The starting design was an antibody Fv modelled against a cupin domain protein, with its heavy-chain loops gathered around a charged turn and the strands beside it.

Target sequence: MFENDKVQVAHITLKPGEQLKKHVTPRDVLFYVLEGTGIVEIGEEKKEVGKDTLIGSPAKIPHRWYNQSAGTLTVLLLKLS

Starting design: VH: QVQLVQSGAEVKKPGSSVKVSCKASGGSFTDYYMHWVRQAPGQGLEWIGRIDINDGETNYNQKFKGRATITADKSTSTAYMELSSLRSEDTAVYYCARRGGIYEGESGYWGQGTLVTVSS VL: QIQLTQSPSSLSASVGDRVTITCSASSSVLYMYWYQQKPGKAPKAWIYYTSRLDSGVPSRFSGSGSGTDYTLTISSLQPEDFATYYCQQGGIDTFTFGGGTKVEIK

This is the structural model for those sequences.
């Protein structure tokens, strides 16, 4: 995990069948898919996304991730100020 | 363009049930939630519940005390709302609605409404 | 359960006026949705996630707010803006409506 007063960087790793439960962040978030395929939900909208995809998730809007694939899903998360 | 087309008006007796359908066309069905909302004559909007089309997860307004059942059929792109143990105060126009997304091409949509009249 | 109070319940204004409608929640909510409904018609999605205009909504409309207090503003009222406007609370699993604000043109 990397952090300073402008950005916080972390990984999300989901095994097949796992999900990141719906939650809300106070900061804008960028997601970048490093490996695998997953479903991202932003608000009430879902999209299947794969490697090298960048997704914006505005502050206060709920988001979650599902891994319904057979492989590992790895997503880079950037929380912005 | 997304369209939500609902089943026709119904007249029901107290104690019976009604099942309203909402067929979606022109866009992805499984990428969204479907909400059900009603409006009694001369009254405001009342949220009944919603379904996550992808996994079938539902959330309901407690007011309906388990009388409402929301389902979806992915193969026909149709959502359903069933309301049981009907009373005269259930007389209303029932709407299905989908909310808009943040990303390109997706707007919020409402069905045309289905009048359900409950009378003896 | 969170209660939403819209204010005013009705108003009458002239073309060109700035109109502000408020929606107050009994406790903090994540965001607010707004809908326009004309008599005899289904509601239309109008503003989502507090401040984002739905497709085709004129730029004279705006939404703002946070926590318990949210507003819909029409910067210069037009004759086609005659309608009832509803707020709906945004949450994780509960989505109740406010009572509505009827906007009439003088």
């Amino acid at each position: 995990m990397f952090e300073n007063d402008k950005v916080q960087v972390a990984h999300i790793t989901l095994k097949p069948g796992e999900q990141l439960k719906k939650h809300v962040t106070p900061r804008d978030v960028l997601f970048y898919v490093l490996e695998g395929t997953g479903i991202v939900e932003i608000g009430e909208e879902k999209k299947e996304v794969g490697k090298d995809t960048l997704i914006g998730s505005p502050a206060k809007i709920p988001h979650r991730w599902y891994n319904q694939s057979a492989g590992t899903l790895t997503v880079l998360l950037l929380k912005l100020s | 363009q997304v369209q939500l087309v609902q089943s026709g008006a119904e007249v029901k007796k107290p104690g019976s049930s009604v099942k309203v359908s909402c067929k979606a066309s022109g866009g992805s069905f499984t990428d969204y939630y479907m909400h059900w909302v009603r409006q009694a004559p001369g009254q405001g909007l009342e949220w009944i519940g919603r379904i996550d089309i992808n996994d079938g997860e539902t959330n309901y307004n407690q007011k309906f005390k388990g009388r409402a059942t929301i389902t979806a059929d992915k193969s026909t792109s149709t959502a359903y709302m069933e309301l049981s143990s009907l009373r005269s105060e259930d007389t209303a126009v029932y709407y299905c609605a989908r909310r808009g997304g943040i990303y390109e091409g997706e707007s919020g949509y409402w069905g045309q409404g289905t009048l359900v009249t409950v009378s003896s | 359960q969170i209660q939403l109070t819209q204010s005013p319940s009705s108003l009458s204004a002239s073309v060109g006026d700035r109109v502000t409608i408020t929606c107050s929640a009994s406790s903090s909510v994540l965001y607010m949705y707004w809908y326009q409904q004309k008599p005899g018609k289904a509601p239309k999605a109008w503003i989502y996630y507090t401040s984002r205009l739905d497709s085709g909504v004129p730029s004279r409309f705006s939404g703002s707010g946070s926590g318990t207090d949210y507003t819909l503003t029409i910067s210069s009222l037009q004759p086609e803006d005659f309608a009832t406007y509803y707020c709906q609370q945004g949450g994780i699993d509960t989505f109740t409506f406010g009572g509505g604000t009827k906007v009439e043109i003088k």

Binder residues carry H: for the heavy chain or L: for the light, and target residues have no prefix. Numbering is sequential along each chain and follows no antibody scheme. Every structure and binding outcome here came from prediction, and none was measured.

Target E44 lay among H:Y33, H:H35, H:R50 and H:R99, forming salt bridges with both arginines. Acidic residues in CDR-H2 paired with K46 and R64, while CDR-H3 hydrogen-bonded to E45 and covered I42, P58 and I61. The light chain rested against V24, G43, I61 and P62.

## Step 1: H:Y33R

Put simply, H:Y33R was predicted to make the binder stick far less tightly than the starting design. The tyrosine in CDR-H1 had lain against E41 and E44 and hydrogen-bonded to K22, E41 and R64. The variant could not be placed reliably, but arginine probably sacrificed the ring's packing and brought positive charge too near K22 and R64.

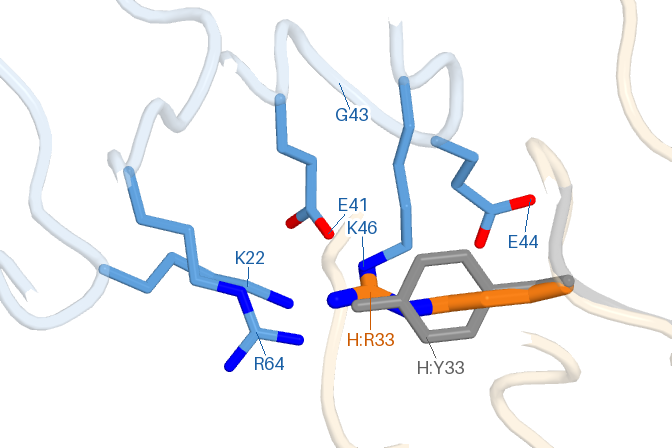
H:Y33R overlaid on the earlier pose, with the old side chain gray, the new one orange and target residues including K22, E41, E44 and R64 blue. These views use one predicted model apiece and draw its polar contacts as dashes; some don't hold up in repeat predictions, and the text doesn't count them.

## Step 2: H:N54E

For the binder carrying H:N54E, predicted association was on par with the start, which remained the best design so far. Asparagine and glutamate both leaned on K46 from this CDR-H2 position, and the added negative charge produced no salt bridge.

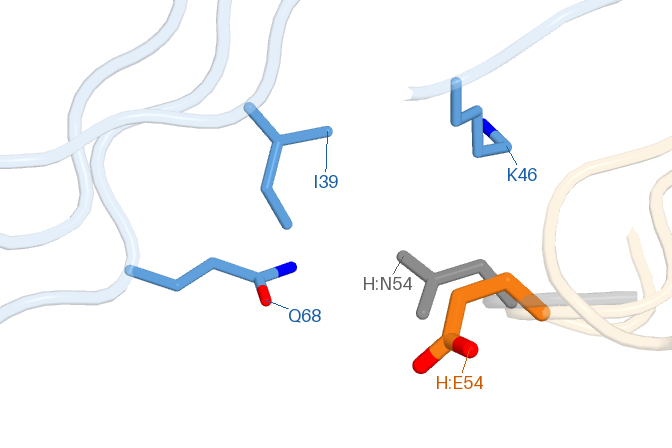
H:N54E with target I39, K46 and Q68.

## Step 3: L:Y31K

For modelled binding, L:Y31K was very harmful. The CDR-L1 tyrosine had rested on P62, and the lysine variant gave no trustworthy pose. One possible reason is that a positive charge was unwelcome so near target K60.

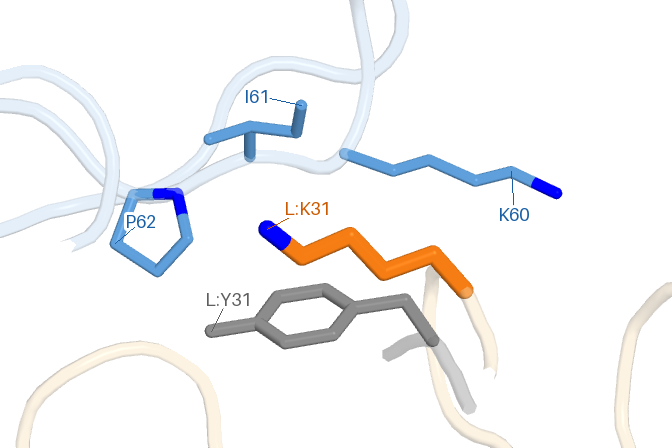
L:Y31K overlaid on the earlier pose, with target K60, I61 and P62.

## Step 4: H:G101Y + H:Y103M

The binder with H:G101Y + H:Y103M was expected to bind far less avidly than the best design so far. In CDR-H3, H:G101 had only grazed E45, while H:Y103 had touched I42 and hydrogen-bonded to the G56 backbone. A large ring replacing glycine may have crowded the loop, but the variant's placement was uncertain and the two effects could not be separated.

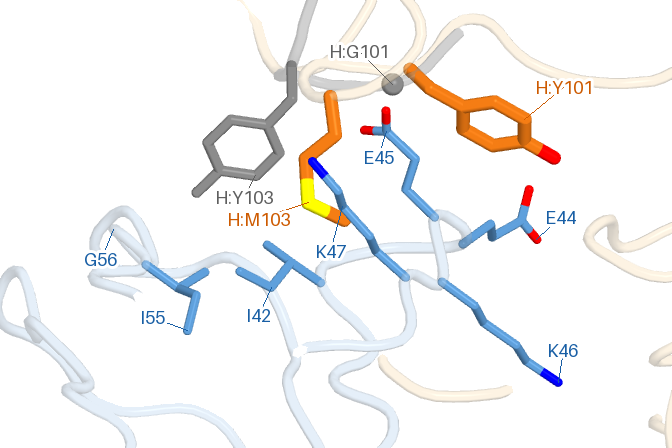
H:G101Y + H:Y103M with target residues including I42, E45 and G56.

## Step 5: H:E106D

With H:E106D, computed binding held steady, and the mutation was not kept. The CDR-H3 glutamate had made no lasting target contact. The shorter aspartate sat near the similarly charged E45, apparently at little cost.

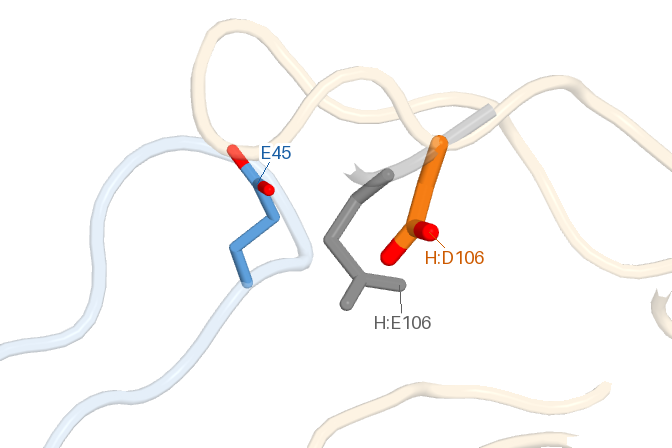
H:E106D with target E45.

## Step 6: H:H35F + L:L30I

H:H35F + L:L30I was predicted to loosen the binder's hold greatly. H:H35 in CDR-H1 had hydrogen-bonded to E44, and L:L30 in CDR-L1 had touched V24. Phenylalanine cannot supply that hydrogen bond, which makes it a plausible cause, although no dependable pose emerged and neither mutation was tried alone.

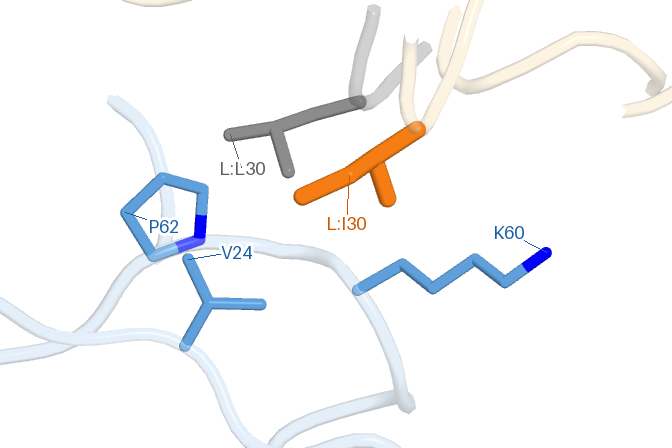
L:L30I overlaid on the earlier pose, with target V24, K60 and P62.

## Step 7: H:R99L + H:Y103L

For the binder carrying H:R99L + H:Y103L, modelled association was strongly disfavored relative to the best design so far. These CDR-H3 mutations removed both the charge that had paired H:R99 with E44 and the tyrosine that had reached I42 and G56. With no reliable structure, this step alone could not show which loss mattered.

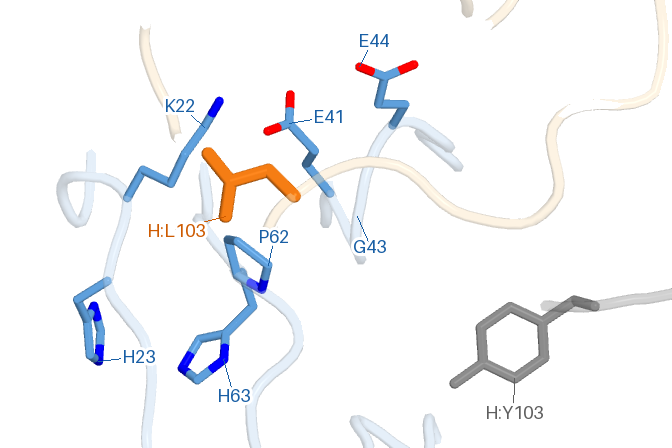
H:Y103L overlaid on the earlier pose, with target residues including K22, E41, E44 and P62.

## Step 8: L:Y49F

For predicted binding, L:Y49F was severely damaging. This CDR-L2 tyrosine had lain against G43 and I61 and hydrogen-bonded to the E44 backbone. Phenylalanine lacks only the hydroxyl, suggesting that this polar group mattered, though the variant's contacts could not be established.

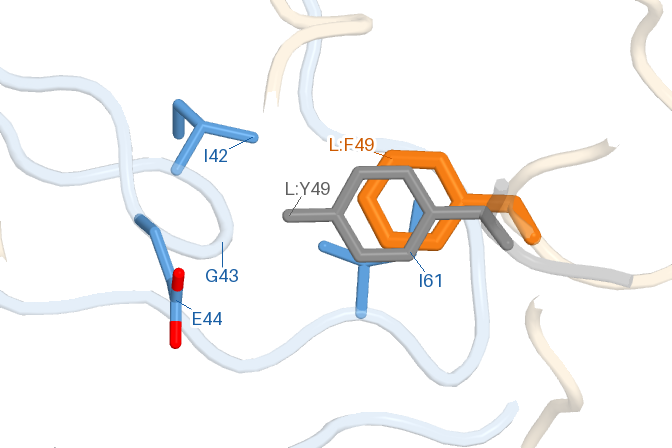
L:Y49F overlaid on the earlier pose, with target I42, G43, E44 and I61.

## Step 9: H:E104R

The binder with H:E104R was expected to bind more avidly than the start, and it became the best design so far. The CDR-H3 glutamate had found no steady partner. Arginine packed against E45, bonded to it through its own backbone and hydrogen-bonded to the backbone of K46, although L:Y49 lost touch with G43. Reversing the charge probably also suited the acidic E45.

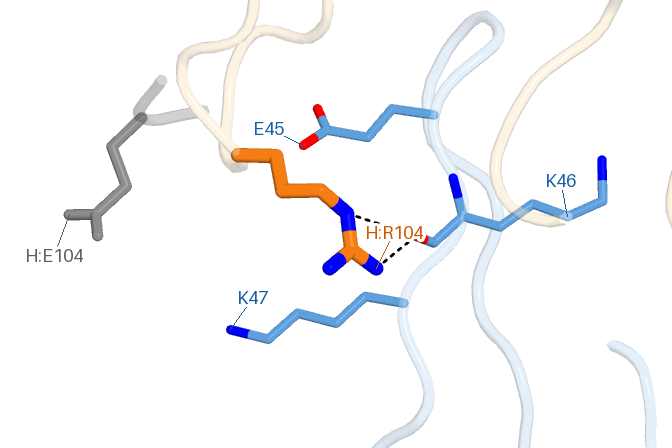
H:E104R with the old binder overlaid on the new pose, showing target E45, K46 and K47.

## Step 10: L:Y31S

L:Y31S was predicted to leave the H:E104R design sticking about as before, and it was set aside. Serine gave up the ring's contact with P62 and made no stable replacement. That contact therefore seemed dispensable, which suggests that the trouble in step 3 came from lysine itself.

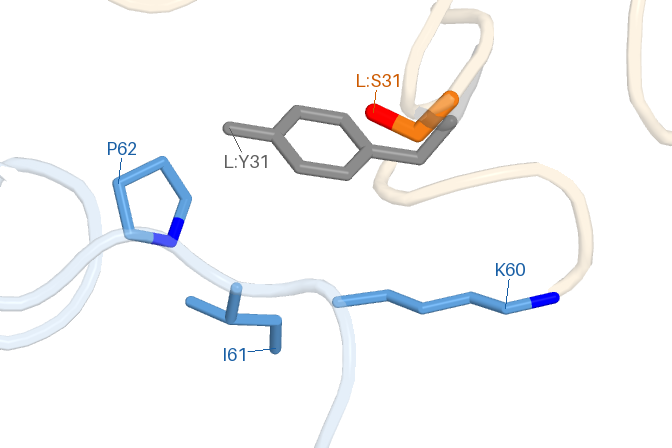
L:Y31S with target K60, I61 and P62.

## Step 11: H:Y33N + H:G105R

With H:Y33N + H:G105R, computed association was disfavored relative to the best design so far. Asparagine hydrogen-bonded to K46 but lost the tyrosine's bonds to K22 and E41 and its packing against E41 and E44. Nearby, H:N54 gained contact with Y66, while H:R50 lost its salt bridge to E44. Position H:105 in CDR-H3 had no stable contact before or after, so the missing ring was the likelier, though unproven, cause.

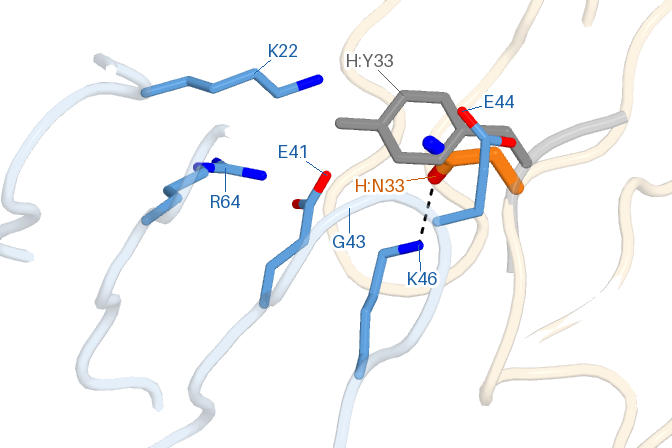
H:Y33N with target residues including K22, E41, E44 and K46.

## Step 12: H:Y103L

For modelled binding, H:Y103L was highly beneficial, and it was carried forward alongside H:E104R. Tyrosine had packed against I42 and E45. Leucine kept those contacts and the backbone hydrogen bond to E45, and also reached V40, K46 and K47. H:R104 gained contact with K47 and L:Y31 with I61, although the H:R50 salt bridge to E44 disappeared.

The compact, branched side chain apparently fitted this stretch of strands better than the ring did. The result also pointed to H:R99L as the problem in step 7, with the caveat that the earlier variant lacked H:E104R.

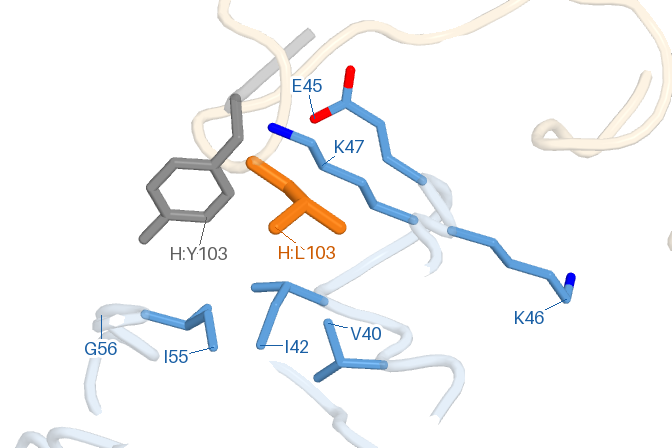
H:Y103L with target residues including V40, I42, E45, K46 and K47.

## Step 13: H:I53P + H:N54F

The binder with H:I53P + H:N54F was expected to bind more avidly than the best design so far, and both mutations were kept. Where asparagine had touched only K46, phenylalanine spread across I39, K46, Y66 and Q68, a patch offering nonpolar surface to a ring. H:Y33 also gained a backbone-to-backbone hydrogen bond with E44. Proline, like the isoleucine before it, made no steady contact, but it may have shaped CDR-H2, so the credit belonged to the pair.

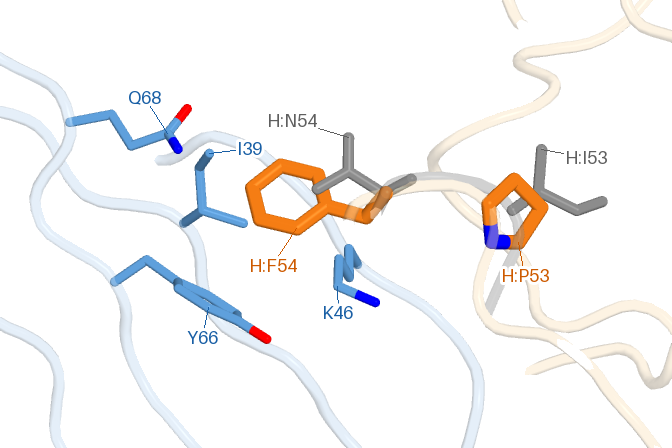
H:I53P + H:N54F with target I39, K46, Y66 and Q68.

## Step 14: L:Y31F

With L:Y31F, predicted binding stayed level with the best design so far, and tyrosine was retained. Both rings lay against I61 and P62, so the hydroxyl appeared to add little at this nonpolar patch.

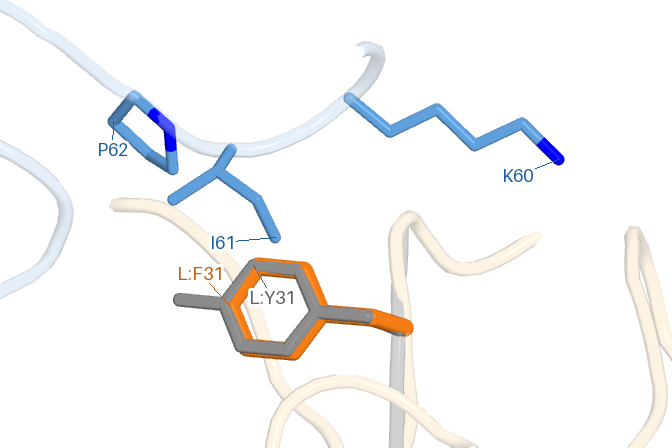
L:Y31F with target K60, I61 and P62.

## Step 15: H:F54Y + H:G101S

H:F54Y + H:G101S was predicted to make the binder stick less tightly. Tyrosine kept I39, K46 and Y66 but lost Q68. Serine packed against E45 and hydrogen-bonded to it, while H:Y32 lost its own bond to that residue. H:I102 gained I61, but H:L103 lost V40 and H:D31 no longer packed against K46. The new contacts may have displaced more useful ones, and either mutation could have been responsible.

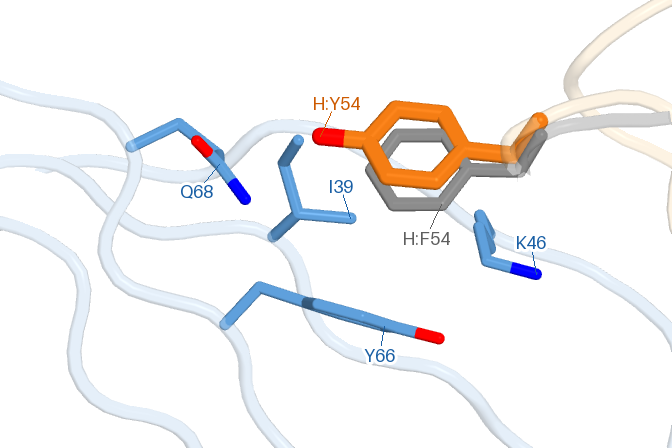
H:F54Y with target I39, K46, Y66 and Q68.

## Step 16: H:Y33W + L:R52M

For the binder carrying H:Y33W + L:R52M, modelled association roughly matched the best design so far, and the pair was not adopted. Tryptophan preserved the hydrogen bond to E41 and the contacts with E44, but dropped the bonds to K22 and R64. H:R50 regained its salt bridge to E44, perhaps compensating, while L:I92 lost contact with K22. In CDR-L2, arginine and methionine alike only brushed P58.

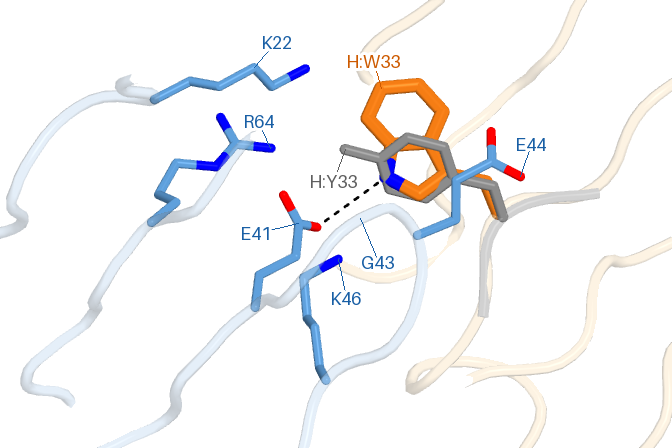
H:Y33W with target residues including K22, E41, E44 and R64.

## The resulting design and its interface

The best design overall came from step 13 and carried H:I53P + H:N54F + H:Y103L + H:E104R. It was predicted to bind far better than the start, with a confidently modelled interface.

Final design: VH: QVQLVQSGAEVKKPGSSVKVSCKASGGSFTDYYMHWVRQAPGQGLEWIGRIDPFDGETNYNQKFKGRATITADKSTSTAYMELSSLRSEDTAVYYCARRGGILRGESGYWGQGTLVTVSS VL: QIQLTQSPSSLSASVGDRVTITCSASSSVLYMYWYQQKPGKAPKAWIYYTSRLDSGVPSRFSGSGSGTDYTLTISSLQPEDFATYYCQQGGIDTFTFGGGTKVEIK

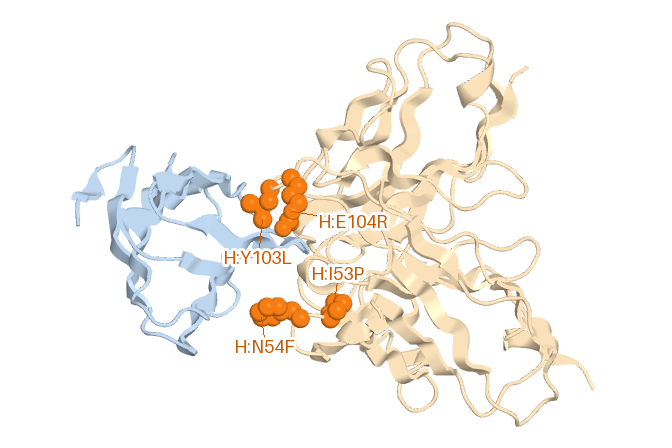
The whole final complex, with the target pale blue, the binder pale orange and the side chains that differ from the start as orange spheres.

The predictions favored a binder that surrounded target E44 with a positive charge at H:99, a hydrogen-bonding side chain at H:35 and an aromatic ring at H:33, although the evidence for the first two came from paired mutations. Acidic H:D52 and H:E57 complemented target R64. Around this polar center, the preferred residues were leucine at H:103 against V40 and I42, arginine at H:104 beside E45, and phenylalanine at H:54, together with proline at H:53, to cover I39 and Y66.

The predictions argued against arginine at H:33, lysine at L:31 and removing the hydroxyl of L:Y49. Glycine remained the safer choice at H:101, since both pairs that replaced it fared worse. Serine or phenylalanine at L:31 and aspartate at H:106 were tolerated but brought no predicted gain.